Designing a Minibinder for a DUF2190 Domain-Containing Protein

How does a small helical protein grip a surface where greasy side chains lie among charged groups and exposed backbone? It has to cover the nonpolar patches while finding partners for any polar groups it takes away from water. Here that surface belongs to a DUF2190 domain-containing protein from Actinomycetes, and the binder has 68 residues, with two helices joined by a loop.

Target sequence: MSNPTFSLGELTRKAGKPVEKFRLVKETEGKIEHAGAEDFPFGVITEAAAPQTGPEDNVLAHGLPEIVRVGTTQRVVNIATDDVITAGAVVYAAADGKVSDQGSIKVGIADRAVKNGLVRVHLFHPSIFAPTAGSPAPTPAEN

Starting binder: SSDSEEEVEEKKETLYRMAVNFIAIIREALKANEGGSEEILKLIMQEIERFASIMIELWEEIKEEENS

In silico complex, binder last:
């Protein structure tokens, strides 16, 4: 009967590195940074943020908050891309929190073709592709 | 006019592409989660219901535009 909290939630997180709006993010030690092409994303952001690393690196100097809301469940969201993506195409994680029409980690299906460097994506819940025993992971070779 | 007919054809192509790609994705997700938790299977079923609704709505748009 209980609802899984990660099916509908937004969470707040501190930026561990500068992050731009409309990017997929990963979580490292409780903070976020842009996800790469080989990362299962933690979620998506629609606002920019940057860490505060010293007195001279504050929100007043950079105009960016340290804390940002992260969409962690299935949703329709615009995401940055450098590629041409057609409506209905599979959308993959790419470098720098962007998405691509090719890759190894599927994140959603495009709702509309790319427009102004953004693609509107029906994002899947991140957990449905998380690696489990008995399935080939889309992880690069580890030493 | 011809632009409206082109738009309908694009929606048909989108619908077909969504269906083919979504089915492939669900097969992959179910395979990756054989013996998986009830929570993950529930999430997969929720995605199936969500995308079925999306595709039905797109099909209804196509049908209405063809009949207008």
């Amino acid at each position: 009967m209980s609802n899984p909290t990660f099916s509908l939630g937004e969470l707040t997180r501190k930026a561990g590195k500068p992050v731009e709006k409309f990017r997929l993010v990963k979580e490292t030690e409780g903070k976020i940074e842009h996800a790469g092409a080989e990362d299962f994303p933690f979620g998506v952001i629609t606002e920019a943020a940057a860490p505060q690393t010293g007195p001279e690196d504050n929100v007043l100097a950079h105009g960016l908050p340290e804390i940002v809301r992260v969409g962690t469940t299935q949703r329709v969201v615009n995401i940055a891309t450098d590629d041409v993506i057609t409506a209905g195409a599979v959308v993959y994680a790419a470098a720098d929190g962007k998405v691509s029409d090719q890759g190894s980690i599927k994140v959603g299906i495009a709702d509309r073709a790319v427009k102004n460097g953004l693609v509107r994506v029906h994002l899947f819940h991140p957990s449905i592709f998380a690696p489990t025993a008995g399935s080939p992971a889309p992880t690069p070779a580890e030493n | 006019s011809s632009d409206s007919e082109e738009e309908v054809e694009e929606k048909k192509e989108t619908l077909y592409r969504m269906a083919v790609n979504f089915i492939a994705i669900i097969r992959e997700a179910l395979k990756a989660n054989e013996g998986g938790s009830e929570e993950i299977l529930k999430l997969i079923m929720q995605e199936i219901e969500r995308f079925a609704s999306i595709m039905i709505e797109l099909w209804e748009e196509i049908k209405e535009e063809e009949n207008s």

None of these binders was made or assayed; all structures and binding effects are predictions. In each round, a script makes substitutions in the baseline, the best design so far. At the start, binder helix 1 runs along target A87, G88, V90 and I109, while helix 2 lies against target Q74 and the stretch from H122 to I128.

1. Q: What does N33→F do in the binder's loop? A: The variant is predicted to bind much more weakly. N33 hydrogen-bonds to the backbone of target I128, which a phenylalanine side chain cannot do. No reliable complex emerges, so blaming either the missing bond or the bulky ring is an inference. N33 stays.

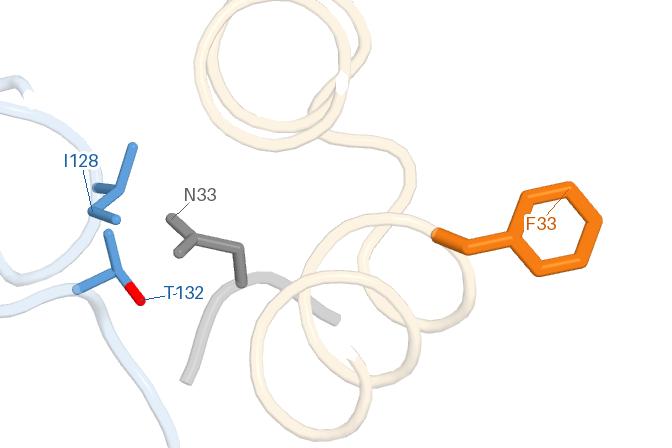
N33→F is overlaid on the baseline pose near target I128 and T132, with the old side chain gray, the new one orange and target residues blue. Throughout, dashed lines are the polar contacts of just the one model drawn; some don't hold up in repeat predictions, and the text doesn't count them.

2. Q: How about L43→I, in helix 2? A: This design is predicted to bind more tightly, and it becomes the baseline. Both isomers rest against target H125, but new contacts appear elsewhere: binder M18 reaches target I109, and binder A29 and E47 meet target I128. Isoleucine branches closer to the backbone, and that shape may let both helices settle more snugly.

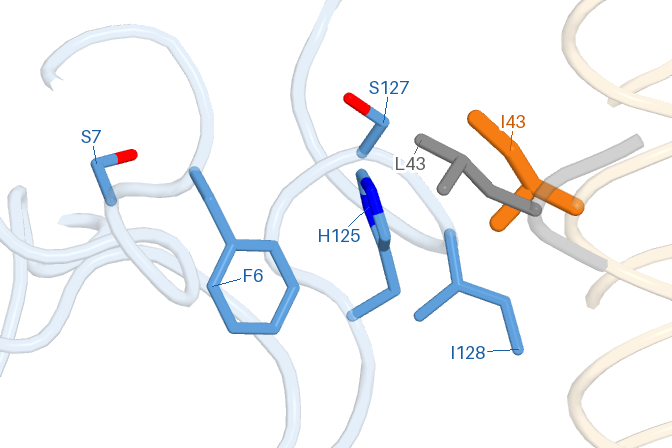
L43→I is shown with target F6, S7, H125, S127 and I128.

3. Q: What follows from Q46→G, one turn farther along? A: Predicted binding is tighter, and G46 is carried forward. Neither residue holds a lasting contact with the target, but binder I43 now also touches target S127. Glycine usually costs a helix some stability, so the gain may come from making room for a closer approach.

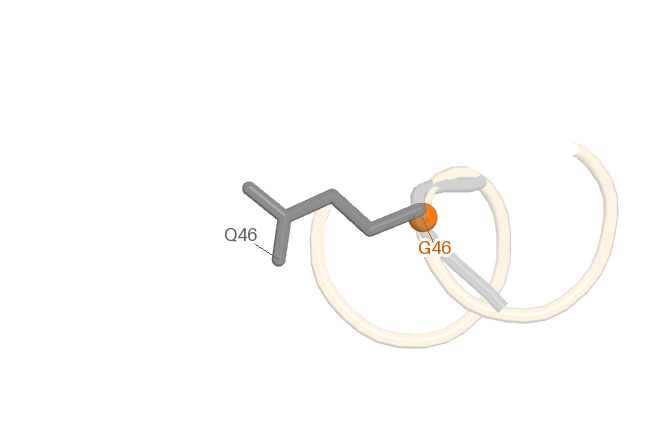
Q46→G is shown with no target residue close enough to draw.

4. Q: What about E34→P + E47→D + R50→L, one in the loop and two in helix 2? A: The combination is predicted to bind more tightly, and all three enter the baseline. Position 34 has no stable target partner before or after. The shorter D47 keeps the hydrogen bond to the target's H125 backbone, adds one to H122, and lies against Q74 and F124 instead of H125 and I128. L50 gives up arginine's bond to the target's L123 backbone, but keeps Q74 and spreads onto R75, V76 and H122.

Helix 1 adjusts too. Binder N21 gains target I109, binder F22 moves from target I109 to H122 and F124, and binder M18 leaves target G88 and I109. A compact polar anchor beside a nonpolar side chain plausibly suits this patch, though no single substitution can take the credit.

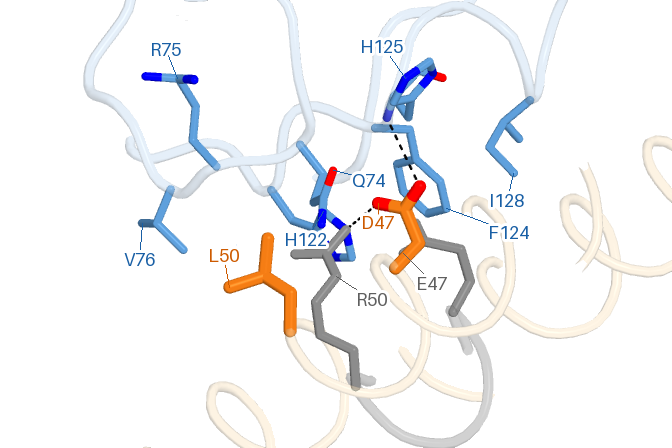
E47→D + R50→L are shown with target Q74, R75, V76, H122, F124 and H125.

5. Q: What happens with I54→L in helix 2? A: Predicted binding is about the same, so I54 remains. Either side chain sits against target V76, D111 and H122, suggesting that this spot accepts both branching patterns at this size.

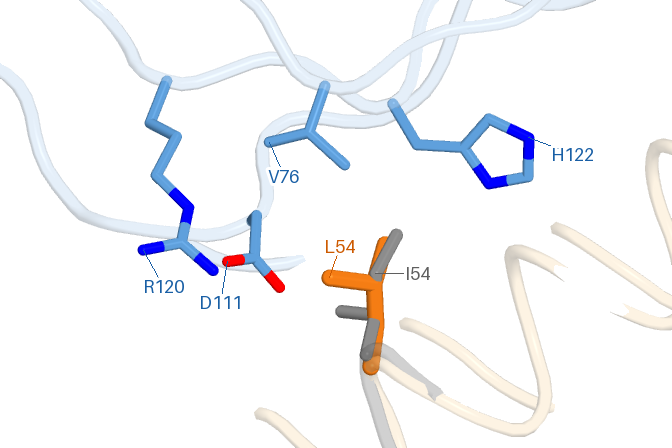
I54→L is shown with target V76, D111, R120 and H122.

6. Q: How does N33→W + E39→Y + D47→L fare, across the loop and helix 2? A: It is predicted to bind far more weakly and is dropped. In the baseline, neither N33 nor E39 steadily touches the target, whereas D47 hydrogen-bonds to target H122 and the H125 backbone. Leucine cannot supply those bonds, making it a suspect, but three changes and no dependable structure leave the cause open.

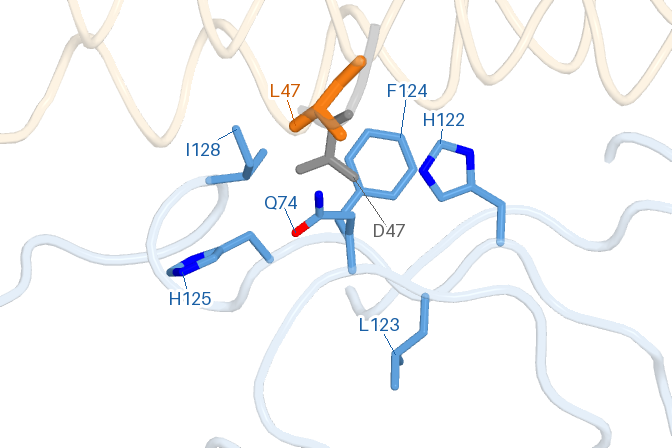
D47→L is overlaid on the baseline pose near target Q74, H122, F124 and H125.

7. Q: And I26→V + A29→L + F51→I, spanning both helices? A: Modelled binding is much weaker, and the baseline stands. Binder I26 and F51 only graze target F124 and H122, respectively, and their replacements find no lasting partner. A29 rests on target I128, but L29 meets target L11 and T72 as the binder shifts. Binder N21, F22 and I43 also lose contacts. Leucine may be too large for alanine's place, although its effect is not isolated.

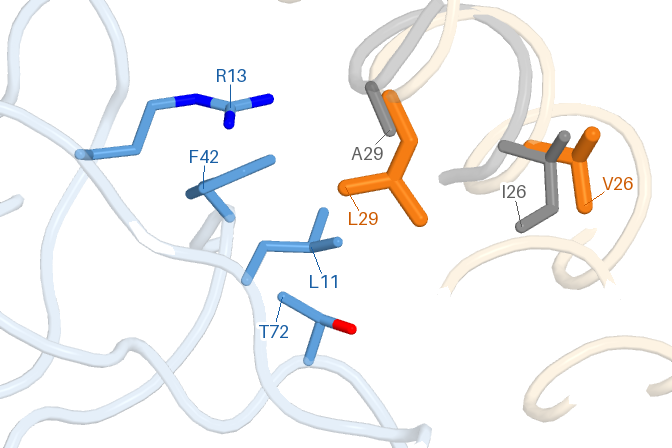
A29→L + I26→V are shown near target L11, R13, F42 and T72, with the old binder overlaid on the new pose.

8. Q: What does E28→L do in helix 1? A: The design is expected to bind much more weakly, so E28 is kept. Glutamate forms a salt bridge with target K106, while uncharged leucine has no steady partner. The binder moves, its N21 and I25 losing target I109 and its F22 losing target F124. The charge pair probably helps hold helix 1 in register.

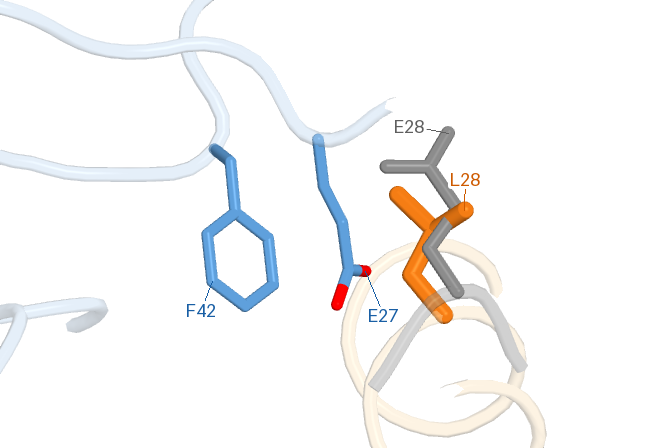
E28→L is shown near target E27 and F42, with the old binder overlaid on the new pose.

9. Q: Back in the loop, what comes of P34→F? A: Predicted binding is far weaker, and proline stays. P34 has no persistent target contact, and the variant cannot be placed with confidence, so contacts do not explain the result. Proline may restrain the loop, or a large ring may be hard to accommodate there.

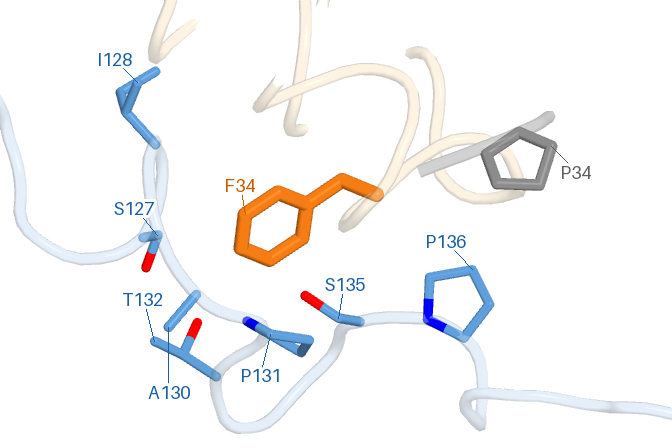
P34→F is overlaid on the baseline pose near target S127, I128, A130, P131 and T132.

10. Q: What is the effect of N21→K, in helix 1? A: This variant is predicted to bind much more weakly and is set aside. N21 hydrogen-bonds to the backbone of target G88 while nestling against V90 and I109. The lysine version yields no trustworthy complex. A short neutral amide presumably fits this partly nonpolar spot, where a long charged chain would be costly to bury.

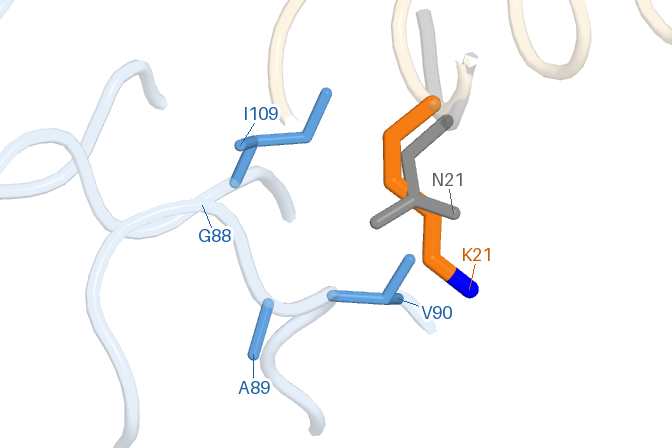
N21→K is overlaid on the baseline pose near target G88, A89, V90 and I109.

11. Q: How does helix 2 respond to E57→W? A: Computed binding is much weaker, so E57 remains. Glutamate forms salt bridges with target R112 and R120, whereas tryptophan merely brushes R120. Binder M18 and F22 regain target I109, and M18 also regains target G88, but binder N21 loses target I109 and binder I43 loses target S127. The rearranged packing apparently cannot replace the charge pairing.

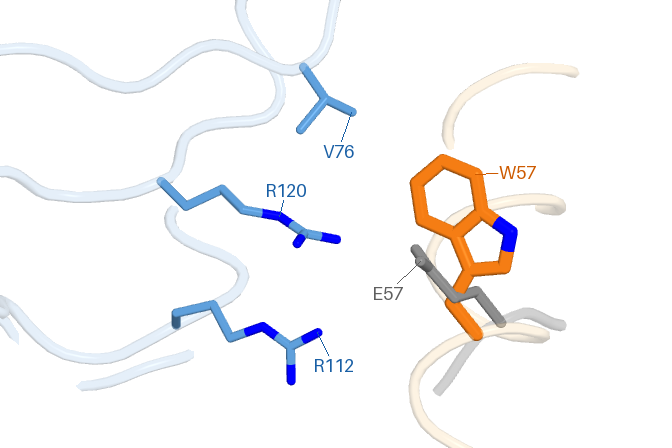
E57→W is shown with target V76, R112 and R120.

12. Q: What about G46→T, in the same helix? A: It is predicted to bind far more weakly, and glycine is retained. Threonine presses against target Q74, which G46 only skims, and binder F22 gains target I109. However, binder I43 loses target S127, the contact that arrived with glycine. Since glutamine also does worse here, a side chain may prop the helix away from the surface. A new contact need not be a gain.

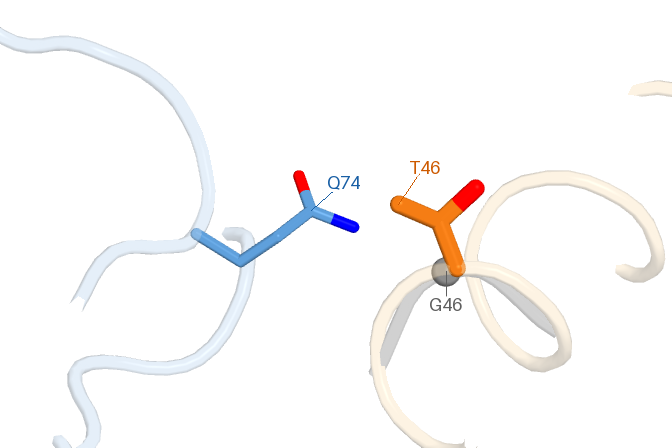
G46→T is shown beside target Q74.

13. Q: What does D47→L do on its own? A: Much weaker binding is predicted, and D47 stays. Leucine still touches target F124, but loses Q74 and the hydrogen bonds to H122 and the H125 backbone. The binder shifts, bringing its E28 and A29 onto target F129 and pulling its F22 off target H122 and F124. Aspartate's polar bonds seem to set the binder's position, and their loss could account for much of round 6.

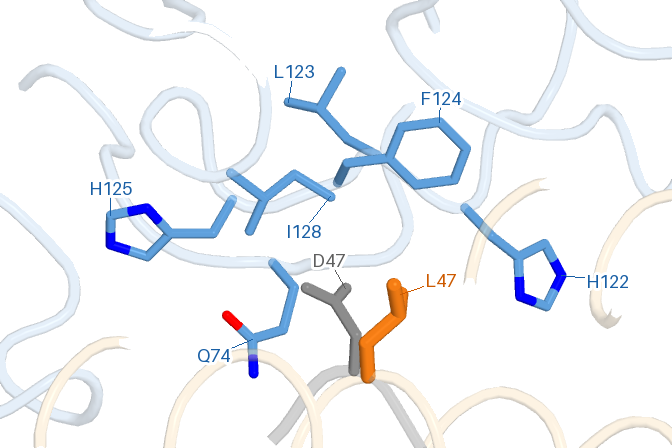
D47→L is shown with target Q74, H122, L123, F124, H125 and I128.

14. Q: Toward the end of helix 2, what follows from E61→L? A: The variant is modelled to bind far more weakly and is not kept. E61 makes a salt bridge with target R112, and with leucine there is no convincing bound arrangement. Leucine is comfortable in helices, so the missing charge is the likelier cause.

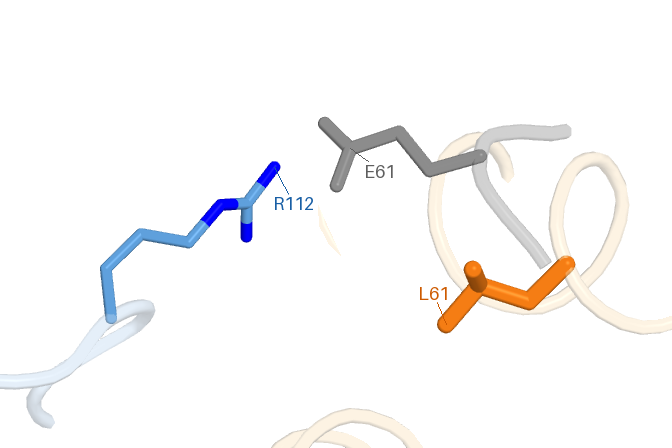
E61→L is overlaid on the baseline pose beside target R112.

15. Q: How does A29→S + E65→L + E66→M fare, with changes in both helices? A: Predicted binding is essentially unchanged, and the baseline holds. S29 keeps alanine's contact with target I128 and adds a hydrogen bond to its backbone. Positions 65 and 66 have no steady target partner in either form. Binder I44 gains target I128, while binder E57 comes near the like-charged target D111. These effects may cancel, or each may be small.

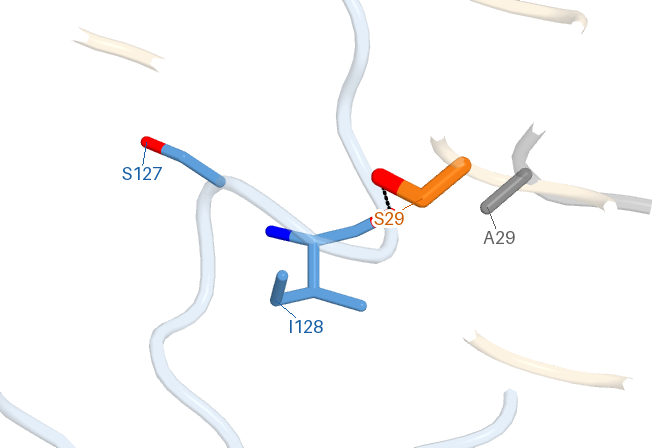
A29→S is shown with target S127 and I128.

16. Q: What does the charge reversal K63→E do in helix 2? A: The design is expected to bind about as tightly as before, so K63 remains. Neither residue engages the target consistently, which probably explains why the sign of the charge matters little here.

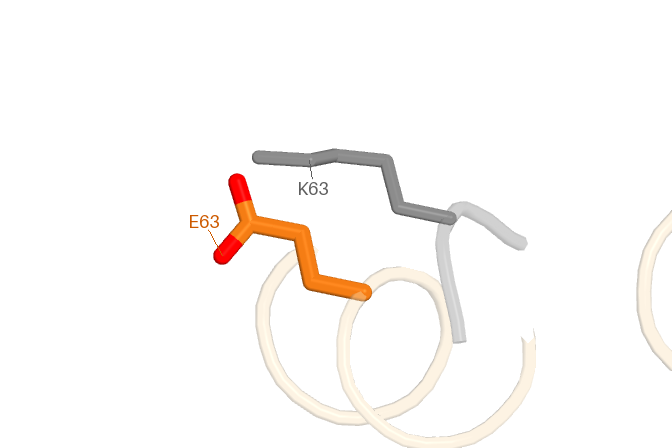
K63→E is shown with no target residue near enough to draw.

17. Q: What comes of E28→R + D47→S + L50→M, across the two helices? A: The set is predicted to bind much more weakly and is discarded. With no reliable complex, only the old contacts offer clues. R28 would put a positive charge near target K106, S47 may be too short to bond with target H122 and H125, and flexible M50 may fit less well against target Q74 through V76. Their shares cannot be separated.

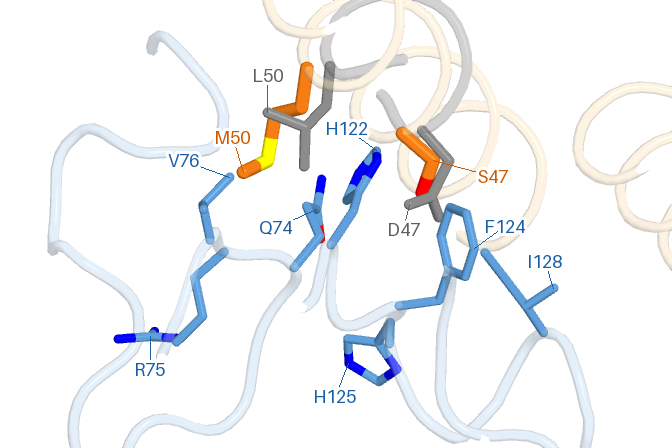
L50→M + D47→S are shown with target Q74, R75, V76, H122, F124 and H125.

18. Q: What happens with I43→F + F51→Y + I54→V, all in helix 2? A: Predicted binding is far weaker, and the baseline is unchanged. Binder I43 fits against target H125, S127 and I128, where a ring might crowd. Binder F51, lightly touching target H122, acquires a hydroxyl, and valine offers less surface than I54 to target V76, D111 and H122. Any of these could matter, since the variant has no credible placement to inspect.

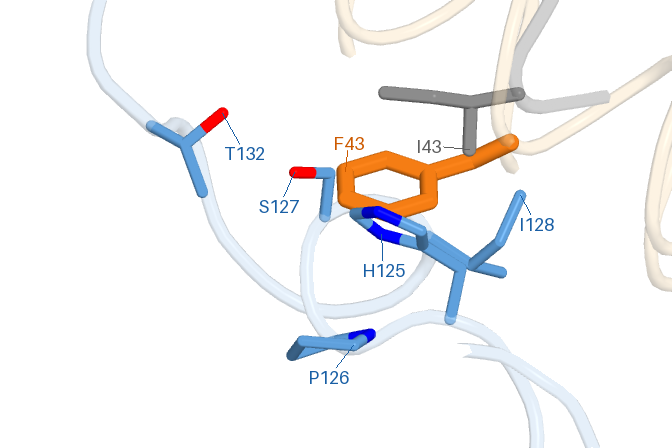
I43→F is overlaid on the baseline pose near target H125, P126, S127 and I128.

The best design is the baseline from round 4, carrying E34→P + L43→I + Q46→G + E47→D + R50→L. It is predicted to bind much more tightly than the start, and its interface is modelled with confidence.

Final binder: SSDSEEEVEEKKETLYRMAVNFIAIIREALKANPGGSEEILKIIMGDIELFASIMIELWEEIKEEENS

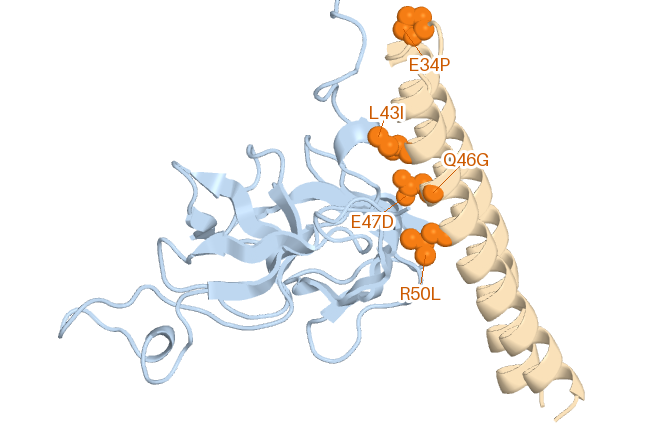
The final complex shows the target in pale blue, the binder in pale orange and side chains that differ from the start as orange spheres.

So what does this target want from a binder? The predictions favor a nonpolar center located by short polar side chains. Binder F22 and I25 together cover target I109, H122, F124 and F129. Isoleucine suits position 43, against target H125, S127 and I128, while L50 and either isoleucine or leucine at 54 cover target V76 and H122. The polar anchors are binder N21, bonded to the target's G88 backbone, and binder D47, bonded to target H122 and the H125 backbone. Binder T14 and R17 also meet target A87, though neither is varied.

Around this center, the predictions favor acidic side chains: binder E28 for target K106, binder E57 for target R112 and R120, and binder E61 for target R112. They also favor glycine at 46 and are compatible with alanine or serine at 29, while 63, 65 and 66 appear tolerant. They weigh against aromatic rings at loop positions 33 and 34, lysine at 21, threonine at 46, and trading the interface's acidic residues for hydrophobic ones.